# Shaping a minibinder against an LprI-like protein

The binder covers a mostly helical surface of its target, an LprI-like (lysozyme inhibitor) N-terminal domain-containing protein from Gammaproteobacteria. This surface combines a short loop with exposed backbone, a hydrophobic patch of tryptophan, isoleucine and methionine, and scattered polar and charged side chains. The 81-residue minibinder meets it mainly through one loop and its third helix.

Target sequence: MTPCGDEEPELVNNMKMKYGAVLLSSLLTTSVLATSGEIDCAKAATNYEVNHCASIELEQAQEELQRYLKTSLDLNQDDRELSQAILNAQQSWEQYYEAHCQAILTKWREGTIRTTMVLTCKTQLTKLRTHELWASFLTYVDNTSPELPEPQM

Starting binder: MKINMEELEKIMKKLKENGLDVPLPKKMTAREKAKLKEHLKKVGDFMEKNTGTPDPDLLTDEQIGELARMTVAFFISAVAN

A model of the two together, with the target as the first chain:
């Protein structure tokens, strides 16, 4: 299921809830679910746990890329040639990204580790791309603070 | 301590019994073999520190988990670059 589209500040933390009759909060006694779905990624040790945590890492990396891409485009929205070039490069990168990680999947297709390898491939390429966007479009030659921090690799 | 391939296979079997099935590929590049050698050294140091023997049956569940994470890191490092 895709994440809920509501930009609600889900009150994952009960203590600050101004208690009104918030429907979702009371049924969020979903603490029942925490026992079976709670994976501590610092301790992941099975194929299932490792892939679950790798999927979370990929999702986070993809969100970060989108943030850096959006900022790169927004800063250059008045320069149509540059903004279009950034978009064209991103499209080409996406084609490369899918093809390369498909090759990784193919190399590892006979093992249960194949899912981990694909997720790792995608995460690594996504983080590298985010860094390229940052270095190319979000820094200044005169030591002015970058528009966003240097992304983690 | 040095871990030979027979001892590594016993360790991999123990990891599989505990939910991590990560078979070694049949063919490895020179880079992958170098990373495997580095991994075997880390496993040997780990076994020496924790039990003093290459026998994975003496590991606690927490130690098996740590060894599993080391093994996943090896796979990721060997094939990610």

Every structure here is a model, and every gain, loss or lack of change is computed rather than measured. Each step mutates the current lead, the best design so far, and is compared with it.

## Step 1: G19->N

Q: What happens when the binder's loop glycine becomes asparagine?

A: Predicted affinity decreases sharply. G19 forms a backbone-to-backbone hydrogen bond with target N47, whereas the mutant cannot be placed reliably. The bond may depend on a loop shape that glycine adopts most easily.

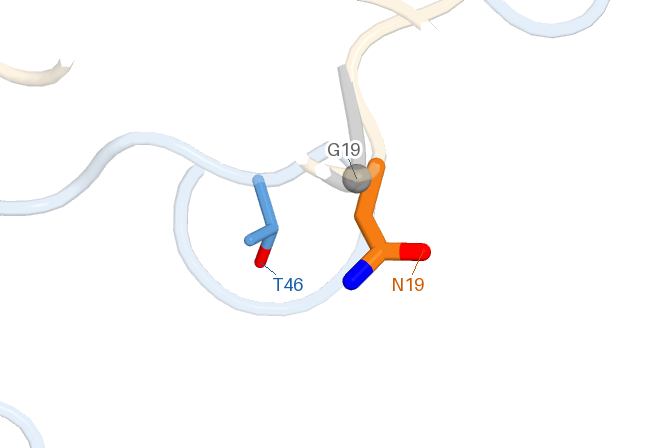
G19->N overlaid on the earlier pose near target T46, with the old side chain gray, the new one orange and target residues blue. Each close-up shows one of several predicted models, with close polar atoms joined by dashes; the text counts only contacts that most of the models share.

## Step 2: R69->Y

Q: How does tyrosine fare in place of this third-helix arginine?

A: The predicted effect is strongly negative. R69 lies against target K43 and A44 and hydrogen-bonds to the K43 backbone. The mutant's binding mode is uncertain, but a rigid ring probably cannot reproduce arginine's flexible reach.

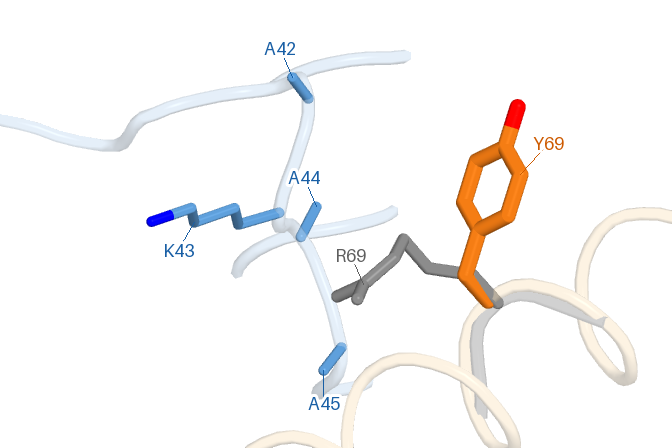
R69->Y overlaid on the earlier pose beside target A42, K43, A44 and A45.

## Step 3: V22->K

Q: What does lysine do at this binder loop position?

A: The modelled interaction gets much weaker. V22 rests against target I113, and with lysine no dependable complex emerges. A long, charged side chain is likely a poor substitute at a compact hydrophobic contact.

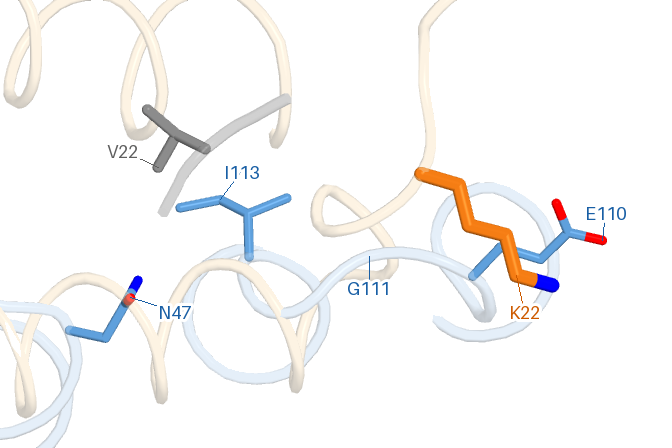
V22->K overlaid on the earlier pose near target N47, E110, G111 and I113.

## Step 4: V22->F

Q: How does phenylalanine compare with the same valine?

A: Predicted affinity is lower. F22 still touches target I113, and binder D21 gains packing and a backbone-to-backbone bond with target T112. However, D21 loses its bond to target N47, and binder A68 leaves target A45. The ring seems to offer suitable chemistry but enough bulk to disturb its neighbours.

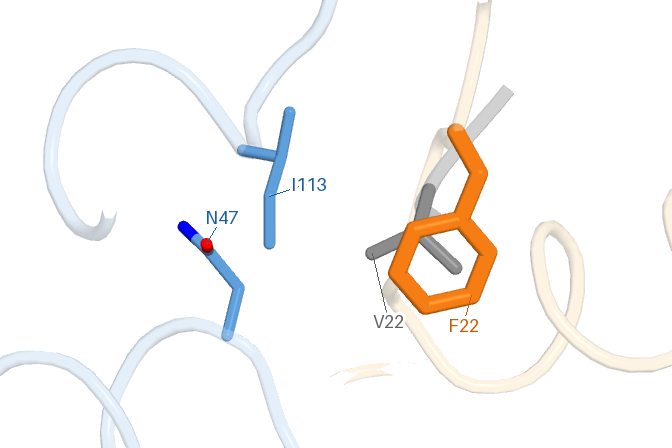
V22->F with target N47 and I113.

## Step 5: L20->T

Q: What follows from replacing this loop leucine with threonine?

A: The mutation is expected to reduce affinity greatly. L20's packing against target T46 and N47 gives way to a hydrogen bond with the backbone of target A45. Binder A68 loses its contact with A45, while binder D21, P23 and R69 gain contacts. These gains apparently cannot replace leucine's nonpolar bulk.

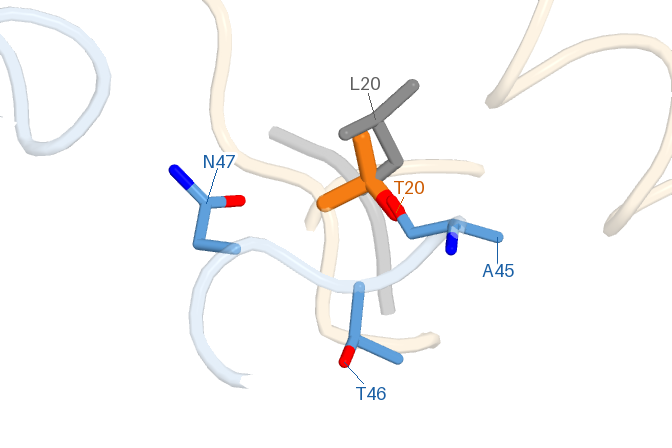
L20->T with target A45, T46 and N47.

## Step 6: A68->L

Q: What is the effect of enlarging this third-helix alanine?

A: Predicted affinity is far lower. A68 sits against target A45, and the leucine variant has no trustworthy placement. The helix may approach the target loop too closely to admit a larger group.

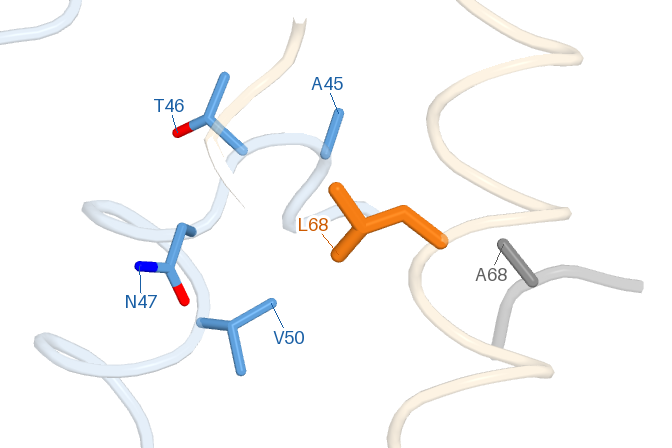
A68->L with target A45, T46, N47 and V50.

## Step 7: R69->A

Q: What happens when binder R69 is trimmed to alanine?

A: The predicted effect is strongly negative, and the bound arrangement becomes uncertain. A methyl group presumably supplies neither arginine's hydrogen bond to the target K43 backbone nor its reach along target K43 and A44.

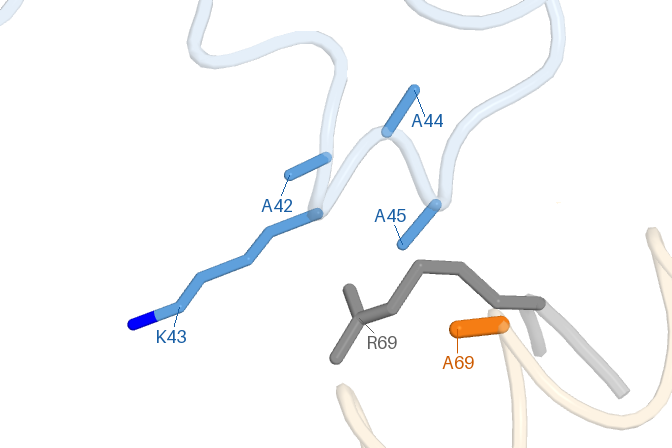
R69->A with target A42, K43, A44 and A45.

## Step 8: F75->M

Q: How does methionine compare with this third-helix aromatic ring?

A: Predicted affinity is about the same, so the starting design remains the current lead. M75 keeps F75's contacts with target W108 and M117 but not I113, while binder D21 adds a hydrogen bond to target T112. A flexible hydrophobic side chain appears adequate here.

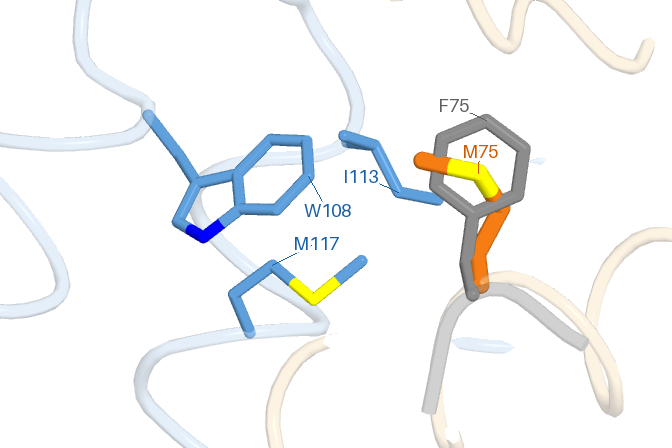
F75->M with target W108, I113 and M117.

## Step 9: I76->R

Q: What does arginine do in place of this third-helix isoleucine?

A: Predicted affinity increases, and the mutant becomes the current lead. I76 simply leans on target T120. R76 lies along target T116 and T120, hydrogen-bonds to T120 and forms a salt bridge with target E57. Its hydrocarbon stem plausibly preserves packing while its charged tip reaches new polar partners.

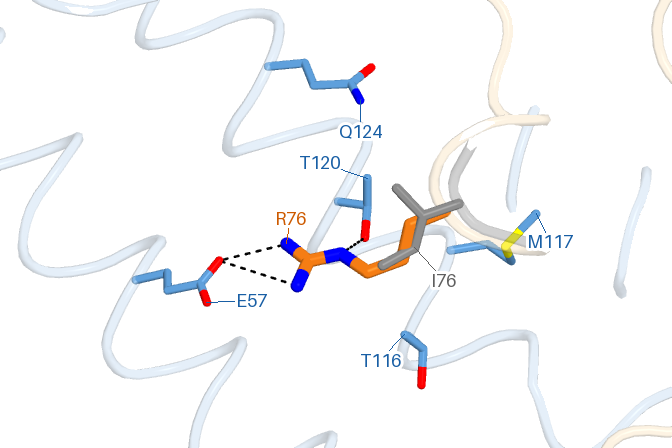
I76->R with target E57, T116, M117, T120 and Q124.

## Step 10: R69->I

Q: How does isoleucine fare at binder position 69?

A: The modelled interaction gets weaker. I69 touches target K43 but loses the backbone hydrogen bond and the contact with target A44. Binder R76 also loses its packing against target T120. As with tyrosine and alanine, the likely deficit is arginine's combination of length and hydrogen bonding.

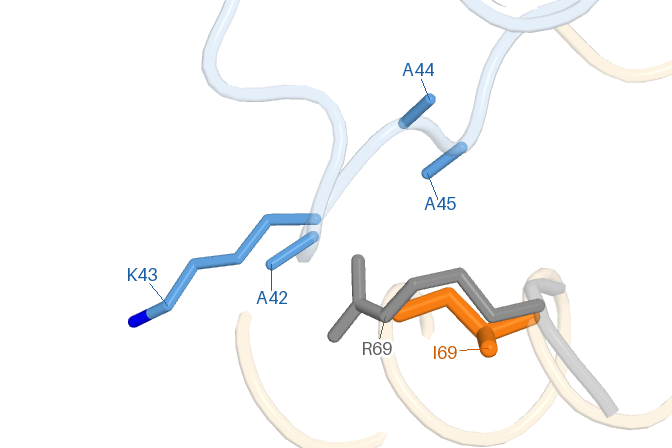
R69->I with target A42, K43, A44 and A45.

## Step 11: P23->D

Q: What happens when this loop proline becomes aspartate?

A: The predicted effect is positive, and D23 joins R76 in the current lead. P23 only grazes target T112, and D23 has no persistent target partner, so the contacts do not explain the gain. A change in loop flexibility is one possibility.

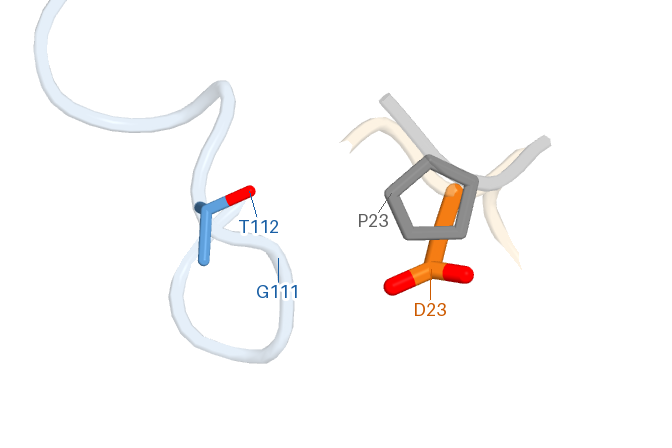
P23->D with target G111 and T112.

## Step 12: A78->L

Q: What follows from putting leucine at this third-helix position?

A: The mutation is expected to enhance affinity and is carried forward. A78 scarcely reaches target W108 and M117, whereas L78 settles against W108, probably covering more of its nonpolar ring. Binder D21 also exchanges its backbone hydrogen bond to target T112 for a side-chain one.

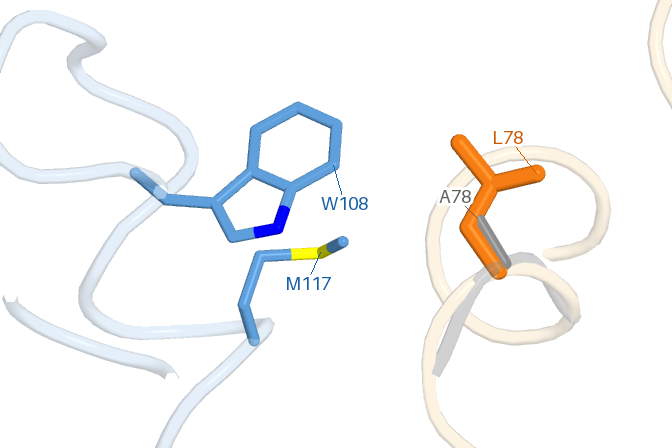
A78->L with target W108 and M117.

## Step 13: P25->I

Q: How does isoleucine compare with this loop proline?

A: Predicted affinity decreases steeply. P25 rests on target W108, while the mutant finds no convincing position on the target. Since isoleucine is also nonpolar, proline's compact ring or its restraint of the backbone may be what matters.

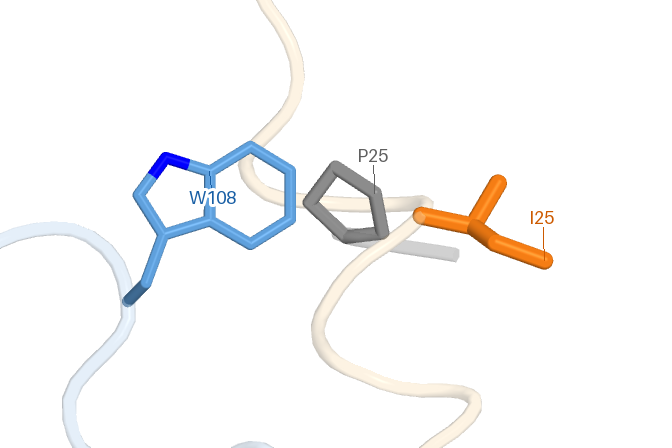
P25->I overlaid on the earlier pose beside target W108.

## Step 14: A80->L

Q: What does leucine do just beyond the binder's third helix?

A: The predicted effect is neutral, and alanine stays. A80 only brushes target Q124, whereas L80 lies against target T120 and Q124. Added contact so near the binder's end may be too exposed to matter.

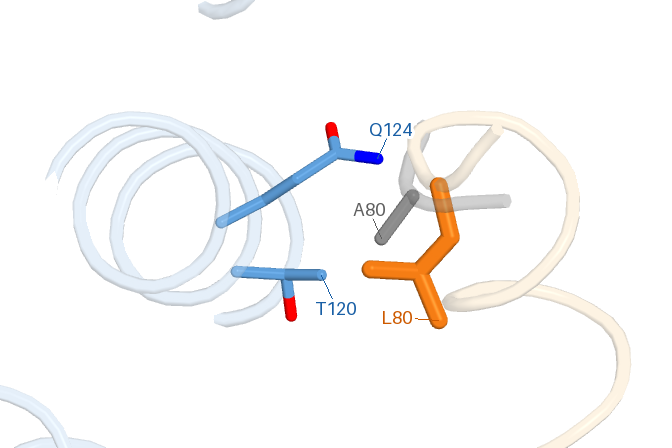
A80->L with target T120 and Q124.

## Step 15: V72->I

Q: What happens when this third-helix valine gains a carbon?

A: Predicted affinity is essentially unchanged, so valine is retained. Both side chains contact target V50, suggesting that either branched hydrophobic residue fits.

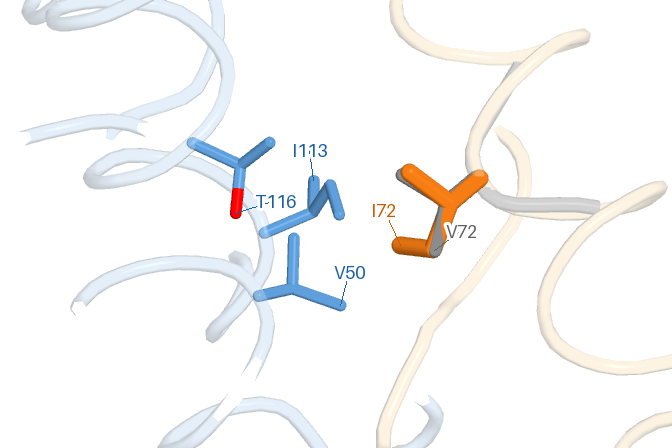
V72->I with target V50, I113 and T116.

## Step 16: R76->N

Q: How does asparagine fare at binder position 76?

A: Predicted affinity is lower. N76 keeps the packing and hydrogen bond with target T120 but loses the salt bridge to target E57 and the contact with target T116. The binder shifts, and its D21 returns to a backbone bond with target T112. Like the original isoleucine, asparagine probably lacks the reach and charge that suit this site.

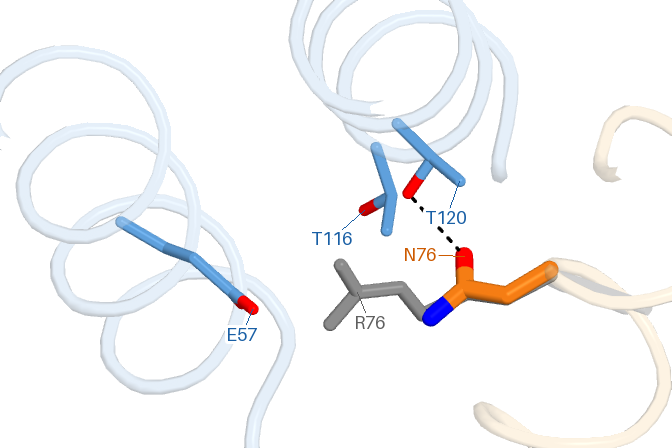
R76->N with target E57, T116 and T120.

## Step 17: A80->Q

Q: What does polar glutamine do at binder position 80?

A: The modelled interaction is about as strong as before, and the mutation is not kept. Like leucine, Q80 turns a glancing contact with target Q124 into packing against target T120 and Q124, without evident benefit.

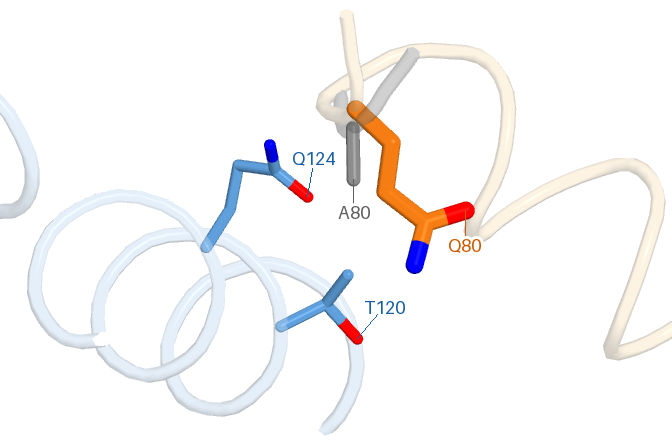
A80->Q with target T120 and Q124.

## Step 18: D21->Y

Q: What happens when this loop aspartate becomes tyrosine?

A: Predicted affinity holds roughly steady, and aspartate stays. Y21 loses the hydrogen bond to target T112 but still lies against it and keeps the backbone bond to target N47. The backbone may matter more here than the side chain.

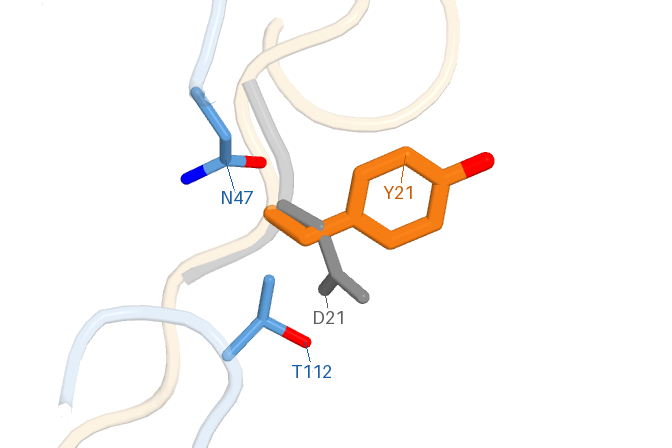
D21->Y with target N47 and T112.

## Step 19: G65->F

Q: What follows from replacing this third-helix glycine with phenylalanine?

A: The predicted effect is negative. G65 hardly meets target A45, while in the mutant both F65 and binder R69 press against it. These added contacts do not explain the loss, though crowding beside the target loop is possible.

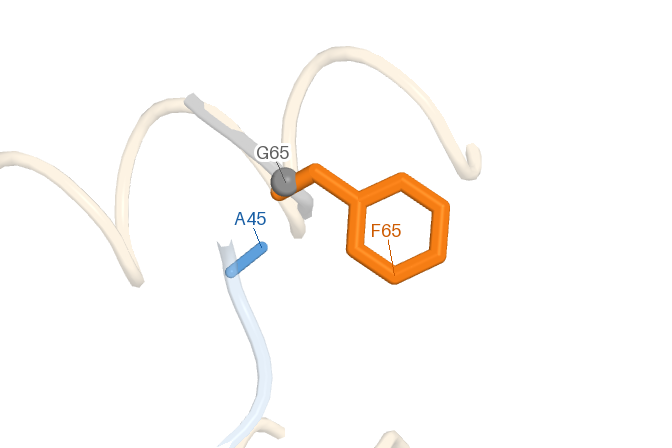
G65->F with target A45.

## The resulting design: I76->R + P23->D + A78->L

The best design carries these three mutations. Its predicted affinity is far higher than that of the starting binder, and its interface is modelled with confidence.

Final binder: MKINMEELEKIMKKLKENGLDVDLPKKMTAREKAKLKEHLKKVGDFMEKNTGTPDPDLLTDEQIGELARMTVAFFRSLVAN

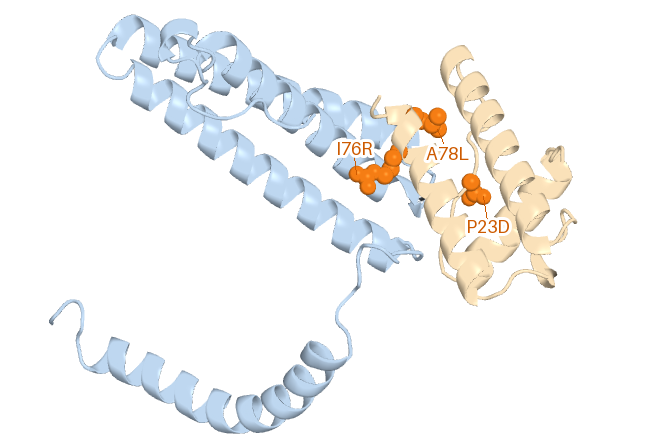
The whole final complex, with the target pale blue, the binder pale orange and the side chains from I76->R + P23->D + A78->L as orange spheres.

## What this target wants from a binder

Around the target's loop and the adjoining N47, the predictions favor a close fit. Binder G19 and the backbone of position 21 hydrogen-bond to N47, binder L20 supplies nonpolar packing, and binder R69 reaches the backbone of target K43. Small residues are favored at binder positions 65 and 68, facing target A45.

On the target's helices, the predictions favor hydrophobic side chains of matching size: binder V22 against target I113, valine or isoleucine at 72 against target V50, and P25, L78 and phenylalanine or methionine at 75 around target W108. Long, positive R76 is favored for reaching target E57 and T120, and aspartate is preferred to proline at binder position 23 for unclear reasons. Binder V79 contacts target I104, M117 and C121, and binder E32 forms a salt bridge with target K107, but neither is tested by mutation.

The predictions argue against bulk at binder positions 65 and 68, lysine or a large ring at 22, a small polar residue at 20, and the tested replacements of G19, P25 and R69. Extra contact alone, as at position 80, does not ensure higher predicted affinity.